Antibody substitutions at the surface of a Brucella Gp49 family protein

The starting design was an antibody Fv, modelled with its heavy chain (HC) over a helix and adjoining strand of a Gp49 family protein from Brucella, and its light chain (LC) alongside.

The target, possibly one domain of the protein: MSKEYEAQVDRMIKDAGLTAPRVTPEHIDSLIVDKTFTVLPSGKVMVCEITLKNGFTVRGEASAVSKENFNEEIGRKVSFDKARAQIWPLEGYRLQNDLYIANLPE

The starting Fv: VH: QVQLQESGPGLVQPSQSLSITCTVSGFSDDLGNIHWVRQSPGKGLEWLGVIFIGDSPNYNAAFISRLSISKDNSKSQVFFKMNSLQTNDTAIYFCVRLDPGYGAMGYWGQGTLVTVSA VL: DVLMTQTPLSLPVSLGDQASISCRSSQTLVDFLGETDLEWYLQKPGQSPKLLIYKVSNLASGVPDRFSGSGSGTDFTLKISRVEAADLGVYYCFQDHFLKRTFGGGTKLEIK

Here is the predicted structure of the unmutated complex.
Amino acid sequence: MSKEYEAQVDRMIKDAGLTAPRVTPEHIDSLIVDKTFTVLPSGKVMVCEITLKNGFTVRGEASAVSKENFNEEIGRKVSFDKARAQIWPLEGYRLQNDLYIANLPE
Amino acid sequence: QVQLQESGPGLVQPSQSLSITCTVSGFSDDLGNIHWVRQSPGKGLEWLGVIFIGDSPNYNAAFISRLSISKDNSKSQVFFKMNSLQTNDTAIYFCVRLDPGYGAMGYWGQGTLVTVSA
Amino acid sequence: DVLMTQTPLSLPVSLGDQASISCRSSQTLVDFLGETDLEWYLQKPGQSPKLLIYKVSNLASGVPDRFSGSGSGTDFTLKISRVEAADLGVYYCFQDHFLKRTFGGGTKLEIK
């Protein structure tokens, strides 16, 4: 591994804008391009599906013990928050993998 | 089918605040990501900011000190507020929805002209 | 902050000509996956901007195939193989790179 090779890798990181590489709430939200909600047949469960910029999807659910306690506004918020929470570990893994690839020897 | 309509004051005096409401229709579930863009004779198109589906805003660094974007999902409305207007803020202001199929600004409002003059 | 420089500022043409518009960024727009979120918009007189091209080279729905986009890194080009009257207006490039979003200064395509 030479200093010339290390300089090459550093340029790749800077060119990709990784000068302060961390996952932030704004970064997570920037990946979200769509969300949809579905109430399941029991009438007690709402599923949120989030579509990401790259076409990948994540899901979250909200449920009530009974139909009478089911609230669609609350269900939308809770199911969305749970779906959004799934993005964090995926982006953490992706950033770690990007940094790993950027530091590979030729 | 997807429509965005800006509603603004038309005329604003220098040093005053600008408020524009974007009403979004033709969607079944949510507003989507809503961007704000303005057009002036001297600068063409300028990207100002966005309010994301996740409710986080993100602003152009040149405007961050005087711009706020918020929304009311129940009314299908996005609110644009910019403080301390000057004459060079005279522009047509657009609200724009991200098209999830392209990941790009695919649905534009007609724009509202805001004139800043003494 | 990413600066986007478009050239030329004005491009006079005759109908049927080929037109070429350049957009240059102050830094590379390639992400770690090799993707580039560079877009082209056309604003016709009296109208709102309309998306033409996304991710450098992909035509949006309804855009004629006489339009094409190309480029990589910092240099991008929009070409129109045979200019029609409907193509006249101002063309803008736009980039979205790590939450930094910038339009180019615009290129007016107009009749000689």
């Amino acid at each position: 591994m030479s200093k010339e090779y290390e300089a090459q890798v550093d340029r790749m990181i800077k060119d990709a804008g990784l000068t302060a590489p961390r996952v932030t709430p704004e970064h997570i939200d920037s990946l979200i391009v769509d969300k949809t909600f579905t109430v399941l047949p029991s009438g007690k469960v709402m599923v949120c599906e989030i579509t990401l910029k790259n076409g990948f999807t994540v899901r979250g659910e909200a449920s009530a013990v009974s139909k009478e306690n089911f609230n669609e506004e609350i269900g939308r918020k809770v199911s969305f928050d749970k779906a959004r929470a799934q993005i964090w570990p995926l982006e953490g893994y992706r950033l770690q993998n990007d940094l790993y690839i950027a530091n590979l020897p030729e | 089918q997807v429509q965005l309509q800006e509603s603004g004051p038309g005329l604003v005096q220098p040093s005053q605040s600008l408020s524009i409401t974007c009403t979004v229709s033709g969607f079944s579930d949510d507003l989507g990501n809503i961007h704000w863009v303005r057009q002036s004779p001297g600068k063409g198109l300028e990207w100002l900011g966005v309010i994301f589906i996740g409710d986080s805003p993100n602003y152009n660094a040149a405007f961050i000190s005087r711009l706020s974007i918020s929304k009311d999902n129940s009314k299908s409305q996005v609110f644009f507020k910019m403080n301390s207007l000057q004459t060079n803020d005279t522009a047509i202001y657009f609200c724009v929805r991200l098209d999830p199929g392209y990941g790009a600004m695919g649905y534009w409002g007609q724009g509202t002209l805001v004139t800043v003059s003494a | 902050d990413v600066l986007m420089t478009q050239t030329p500022l004005s491009l006079p043409v005759s109908l049927g000509d080929q037109a070429s518009i350049s957009c240059r960024s102050s830094q590379t727009l390639v992400d770690f996956l090799g993707e580039t979120d560079l877009e082209w918009y056309l604003q016709k007189p009296g109208q709102s901007p309309k998306l033409l091209i996304y991710k450098v080279s992909n035509l949006a729905s309804g855009v004629p195939d006489r339009f094409s986009g190309s480029g990589s890194g910092t240099d991008f080009t929009l070409k129109i193989s045979r200019v029609e009257a409907a193509d006249l207006g101002v063309y803008y490039c736009f980039q979205d790179h790590f939450l930094k979003r910038t339009f180019g200064g615009g290129t007016k395509l107009e009749i000689k």

Numbering runs sequentially along each chain rather than by an antibody scheme, and binder residues are marked HC or LC. All structures and effects on binding were computed from predicted interfaces, not measured.

HC Phe52 and Ser56 lay against the target helix around Asp29. HC Ile53, Leu98 and Pro100 gathered around Val33 on the target strand, while HC Asn33 hydrogen bonded to the backbone of target Ile32. LC Phe32 met target Asp98, and LC Asp37 formed a salt bridge with target Lys53. This design was the first incumbent, the running best on which substitutions were made and against which they were judged.

The first design, HC Asp30Gly/Ser56Gly/Arg97Gly with LC Phe98Tyr, was predicted to weaken binding greatly. It could not be placed reliably on the target. HC Ser56 had hydrogen bonded to target Asp29 through both side chain and backbone, and glycine lacks the hydroxyl. Three new glycines may also have loosened the loops, though no single substitution could be blamed.

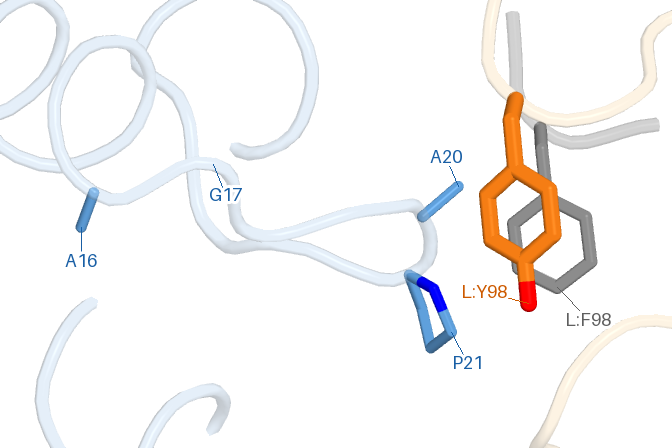
LC Phe98Tyr near target Ala16, Gly17, Ala20 and Pro21, with the old side chain gray, the new one orange and target residues blue. In every panel, a dashed line is a polar contact in that particular model; the text follows the consensus of the predictions, so the two can differ.

HC Asp29Tyr/Phe52Met was predicted to weaken binding. HC Asp29 had only grazed the target strand, whereas the ring of HC Phe52 had rested on target Asp29 and Ser30. The new pose was uncertain, but a flexible methionine may have been a poor replacement for that flat surface.

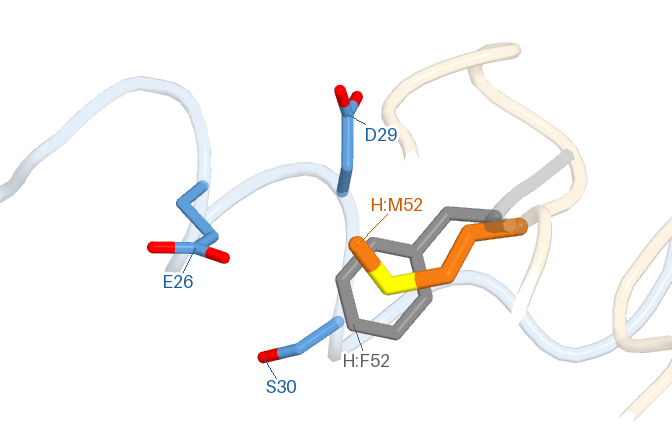
HC Phe52Met with target Glu26, Asp29 and Ser30.

For HC Asp29Gln/Phe52Ser/Ser56Tyr with LC Phe32Glu, the prediction was much weaker binding, with no dependable pose. The substitutions removed both the ring and the small hydroxyl side chain that had met the target helix. They also put a negative charge where LC Phe32 had touched target Asp98, inviting repulsion.

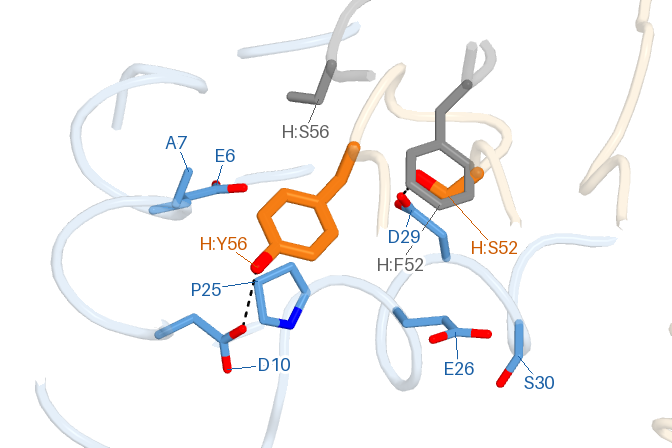
HC Ser56Tyr/Phe52Ser with target Pro25, Glu26, Asp29 and Ser30.

HC Phe52His/Ser56Ala/Leu98Ser with LC Phe32Tyr was also predicted to weaken binding sharply. Alanine could not supply the side-chain hydrogen bond to target Asp29, and serine offered little of the hydrophobic surface that HC Leu98 had laid against target Val33. Either loss might explain why the complex remained unsettled.

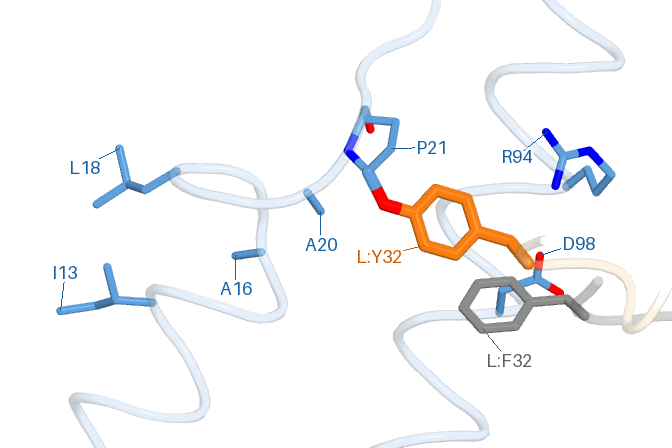
LC Phe32Tyr with target Ile13, Ala16, Leu18, Arg94 and Asp98.

Pairing HC Asn33Leu with LC Val30Asp gave a large predicted weakening, and the binder's position became unclear. LC Val30 had made no lasting contact, so suspicion fell more on HC Asn33. Leucine is similar in size but cannot hydrogen bond to the backbone of target Ile32.

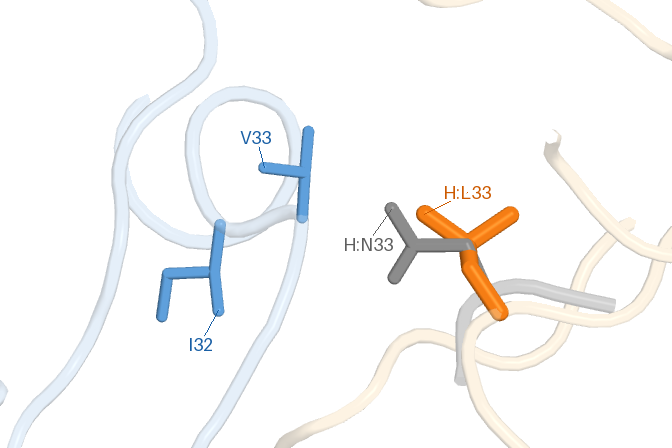
HC Asn33Leu with target Ile32 and Val33.

HC Gly54His with LC Phe98Lys was predicted to weaken binding severely. HC Gly54 had sat at the edge of contact with target Asp29 and Phe80, where a ring might not fit. LC Phe98 had touched target Ala16, a nonpolar partner with little to offer lysine. Without a trustworthy pose, both explanations stayed open.

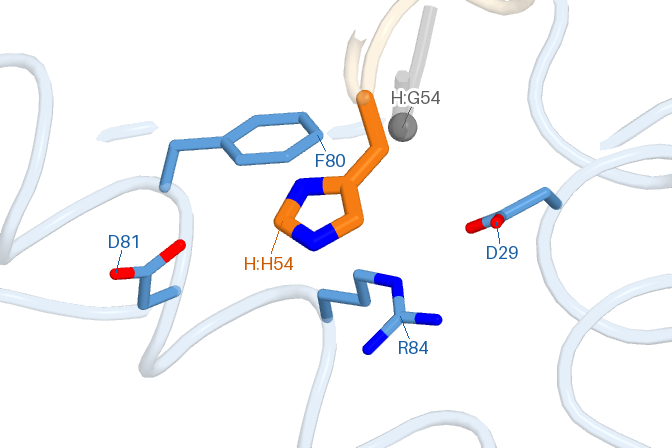
HC Gly54His with target Asp29, Phe80, Asp81 and Arg84.

Much weaker binding was predicted for HC Asp30Gln/Ile53Arg/Leu98Arg with LC Val30Phe. HC Ile53 had nestled against the target from Ile32 to Lys35 and against Phe80, with HC Leu98 also covering target Val33. Long, charged arginines probably suited this largely hydrophobic patch badly, and no clear arrangement emerged.

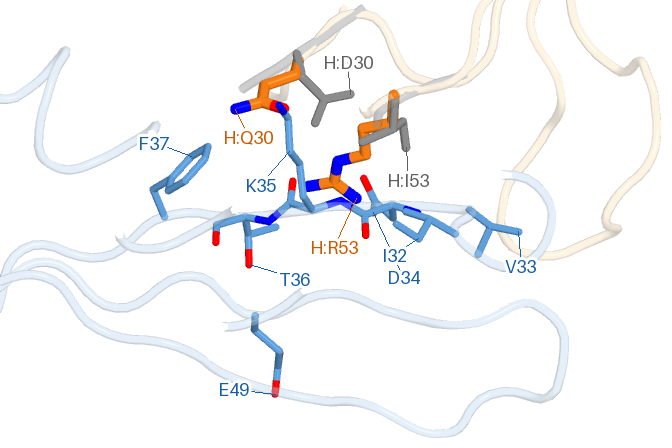
HC Ile53Arg/Asp30Gln, overlaid on the earlier design's pose, with target Ile32 through Phe37.

HC Phe52Tyr/Asp55Glu was predicted to leave binding essentially unchanged. The tyrosine covered target Asp29 and Ser30 as phenylalanine had, suggesting that a six-membered aromatic ring served either way. HC Asp55 had brushed target Asp29; the longer glutamate reached target Lys3, to which the HC Gly54 backbone now hydrogen bonded. These contacts brought no evident advantage, and the starting design remained the incumbent.

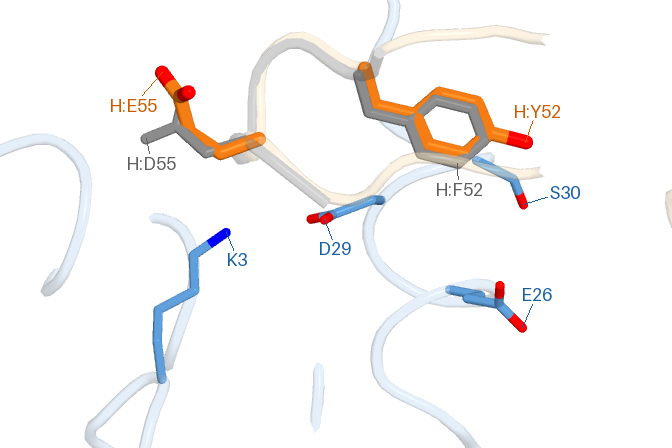
HC Phe52Tyr/Asp55Glu with target Lys3, Glu26, Asp29 and Ser30.

HC Ile53Tyr with LC Phe98Leu was predicted to weaken binding substantially, leaving the pose in doubt. A tyrosine may have been too bulky for the space HC Ile53 had filled between the target strand and Phe80, although the LC ring against target Ala16 was removed at the same time.

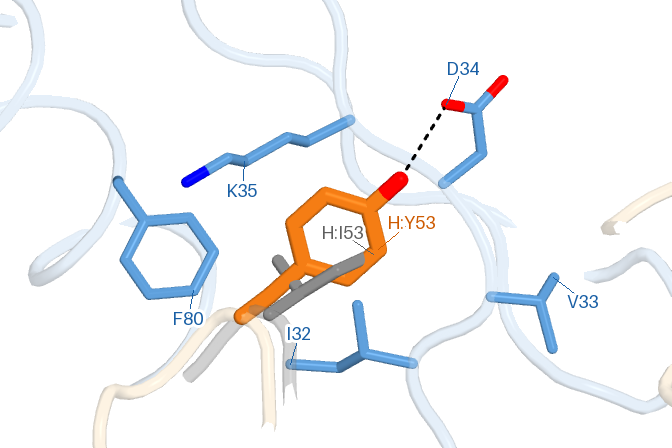
HC Ile53Tyr with target Ile32, Val33, Asp34, Lys35 and Phe80.

LC Val30Lys/Phe32Arg was predicted to strengthen binding and became the incumbent. The lysine, like the valine, found no regular partner. The arginine took over the contact with target Asp98, and the HC Gly54 backbone gained a hydrogen bond to target Lys3. Positive charge near an aspartate was a plausible benefit, but no salt bridge appeared in this model, and the two substitutions were not tested separately.

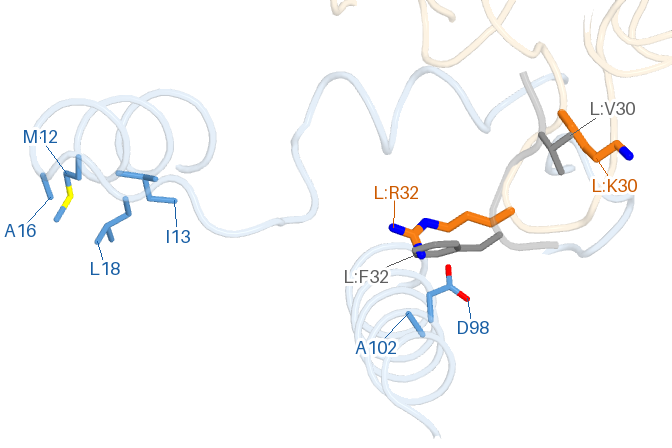
LC Phe32Arg/Val30Lys with target Ile13, Ala16, Leu18, Asp98 and Ala102.

On that background, HC Asp30His/Gly103Val was predicted to strengthen binding further. HC Asp30 had touched target Lys35 while sitting close to the like charge of target Asp34. Histidine removed that pairing, lay against both residues, and hydrogen bonded to Asp34 and the Lys35 backbone. HC Val103 met target Val33 and Lys53, where glycine had made no steady contact. Both changes plausibly helped. Meanwhile, HC Asp29 lost a salt bridge to target Arg76, and LC Arg32 shifted its packing from target Asp98 to Arg94. Both substitutions were carried forward.

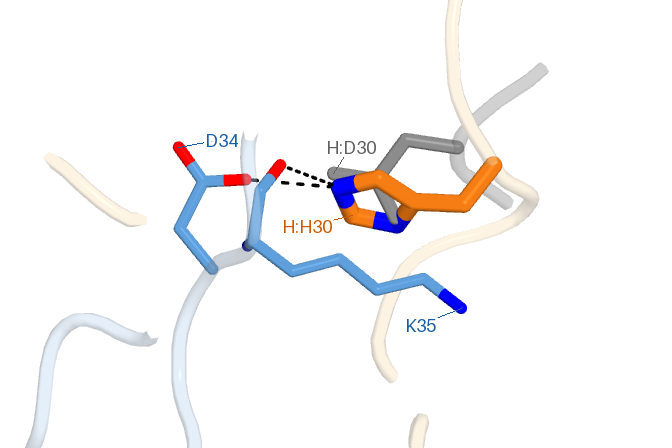
HC Asp30His with target Asp34 and Lys35.

HC Asn33Asp/Pro100Ile with LC Arg32Asn/Asp96Glu was predicted to weaken binding greatly against this new incumbent, and its placement was unreliable. There, LC Arg32 had a salt bridge to target Asp98, despite lying near the like charge of target Arg94; asparagine could not form one. Aspartate lacked the hydrogen bond donor of HC Asn33, and isoleucine might have reshaped the loop where HC Pro100 met target Val33 and Asp34.

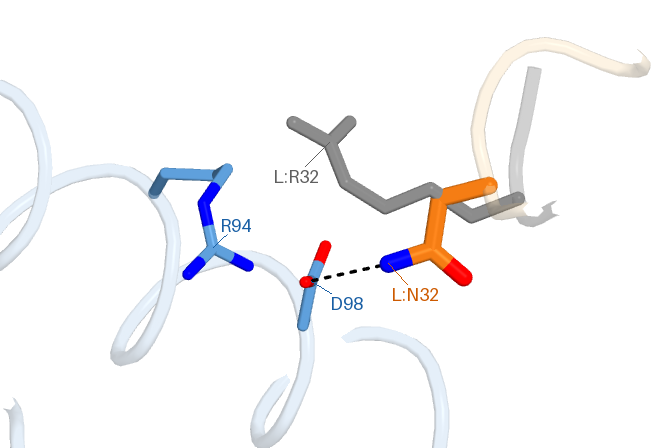
LC Arg32Asn with target Arg94 and Asp98.

For HC Pro57Lys with LC Leu33Gly/Asp37Tyr/Asp96Glu, the prediction was stronger binding, and all four substitutions entered the incumbent. LC Asp37 gave up its salt bridge to target Lys53, and the tyrosine lay against that lysine instead. LC Glu96, longer than the aspartate that had scarcely reached Lys53, supplied the bridge. The lysine thus had both an aromatic neighbour and a counter-charge, a likely source of the gain. HC position 57 still only skimmed target Glu26, LC position 33 still had no stable contact, and LC Arg32 left target Arg94. LC Asp96Glu had also appeared in the preceding design, a reminder that an outcome belongs to the whole combination.

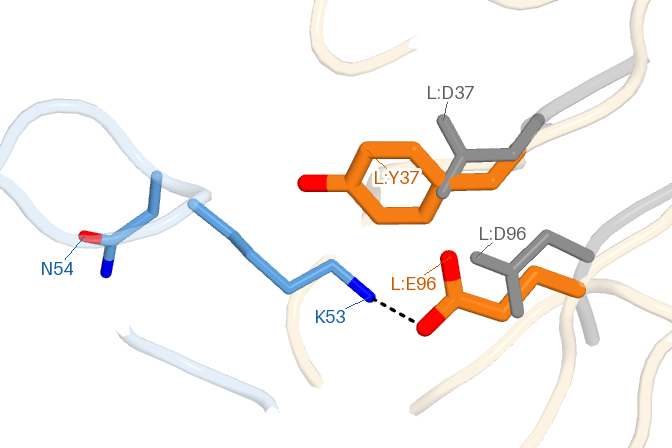
LC Asp37Tyr/Asp96Glu with target Lys53 and Asn54.

HC Ile53Leu/Leu98Arg/Pro100Ala with LC Arg32Tyr was predicted to weaken binding heavily. All three HC residues had touched target Val33, which now faced different branching, a charge and a smaller side chain. The positive charge beside target Asp98 went too. With no convincing pose, the effect of the mild isoleucine-to-leucine exchange could not be separated out.

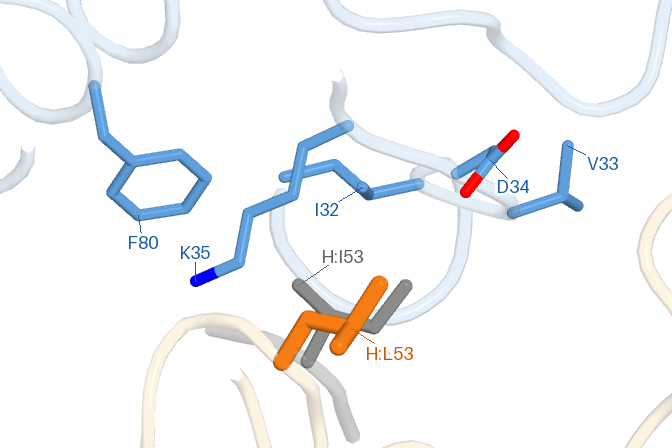
HC Ile53Leu with target Ile32, Val33, Asp34, Lys35 and Phe80.

A steep weakening was likewise predicted for HC Gly54Ala/Ser56Tyr/Leu98Tyr with LC Arg32Ser. Tyrosines replaced the compact side chains that had met target Asp29 and Val33, and alanine added bulk where HC Gly54 had skirted target Lys3, Asp29, Phe80 and Arg84. Crowding was a reasonable guess, though the geometry was unresolved.

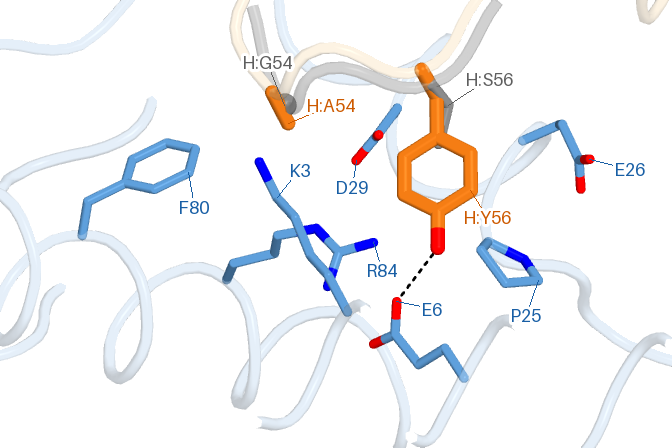
HC Ser56Tyr/Gly54Ala with target Lys3, Glu26, Asp29, Phe80 and Arg84.

HC Asn33Lys/Gly54Asp/Ser56Thr/Pro100Ile was predicted to weaken binding drastically, again without a firm pose. Threonine kept a hydroxyl at HC position 56, but the neighbouring aspartate brought negative charge near target Asp29. Lysine may also have been too long to reproduce the hydrogen bond from HC Asn33 to the target Ile32 backbone.

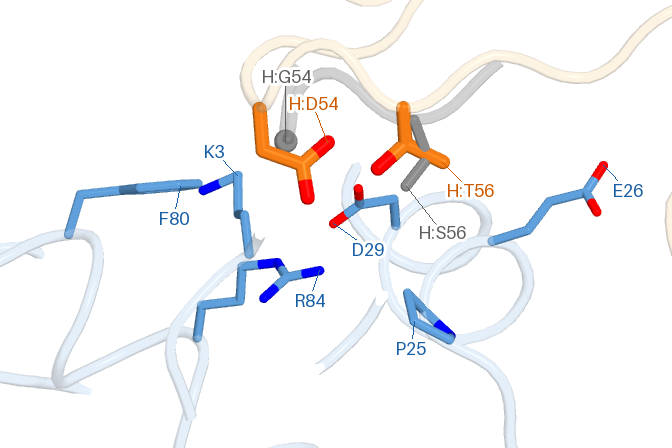
HC Ser56Thr/Gly54Asp, overlaid on the earlier design's pose, with target Lys3, Glu26, Asp29, Phe80 and Arg84.

HC Ile53Val/Gly54Ile with LC Tyr37Gly/Leu99Val was predicted to bind far more weakly, and no orientation was well supported. It trimmed the side chain beside target Phe80 while enlarging the adjacent glycine. It also removed the ring against target Lys53 and shortened LC Leu99, which by then touched target Glu26. The lost packing probably contributed.

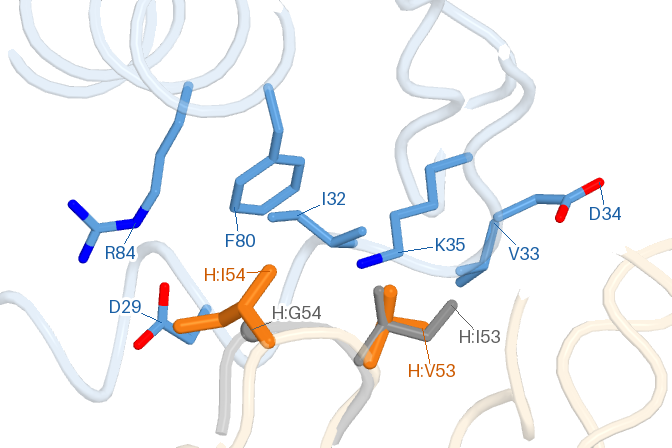
HC Ile53Val/Gly54Ile with target Asp29, Ile32, Val33, Phe80 and Arg84.

HC Phe52His/Gly54Gln with LC Arg32Ile/Leu99Ser was predicted to weaken binding by a wide margin. A smaller, more polar ring now replaced the one on the target helix, HC position 54 again acquired a side chain, and target Asp98 lost its positive neighbour. The uncertain pose left their shares unknown.

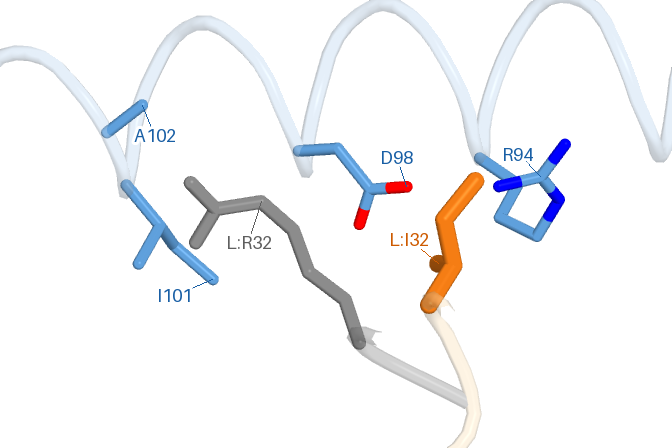
LC Arg32Ile, overlaid on the earlier design's pose, with target Arg94, Asp98, Ile101 and Ala102.

The best design overall therefore combined HC Asp30His/Pro57Lys/Gly103Val with LC Val30Lys/Phe32Arg/Leu33Gly/Asp37Tyr/Asp96Glu. It was predicted to bind far more strongly than the starting design, through a confidently modelled interface that also included a hydrogen bond from HC Asn58 to target Glu26.

Its sequence: VH: QVQLQESGPGLVQPSQSLSITCTVSGFSDHLGNIHWVRQSPGKGLEWLGVIFIGDSKNYNAAFISRLSISKDNSKSQVFFKMNSLQTNDTAIYFCVRLDPGYVAMGYWGQGTLVTVSA VL: DVLMTQTPLSLPVSLGDQASISCRSSQTLKDRGGETYLEWYLQKPGQSPKLLIYKVSNLASGVPDRFSGSGSGTDFTLKISRVEAADLGVYYCFQEHFLKRTFGGGTKLEIK

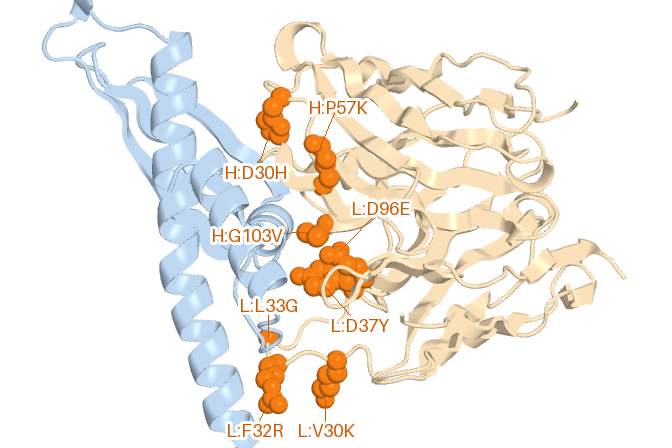
The final complex, with the target pale blue, the binder pale orange and side chains that differ from the start as orange spheres.

Since substitutions always came in groups, the lessons for single positions are inferences. The predictions favored keeping the HC core: Ile53, Leu98 and Pro100 as close-fitting nonpolar residues around target Val33, Asn33 bonding to the target Ile32 backbone, Ser56 bonding to target Asp29, phenylalanine or tyrosine at 52 against the helix, and glycine at 54.

Around that core, they favored a hydrogen-bonding histidine at HC 30 facing target Asp34 and Lys35, a small hydrophobe at HC 103, and arginine at LC 32 near target Asp98. Target Lys53 was best served by an aromatic ring at LC 37 together with a glutamate at LC 96. They argued against acids facing the target's aspartates, charge or extra bulk in the Val33 patch, any side chain at HC 54, and giving up the hydrogen bonds of HC Asn33 and Ser56.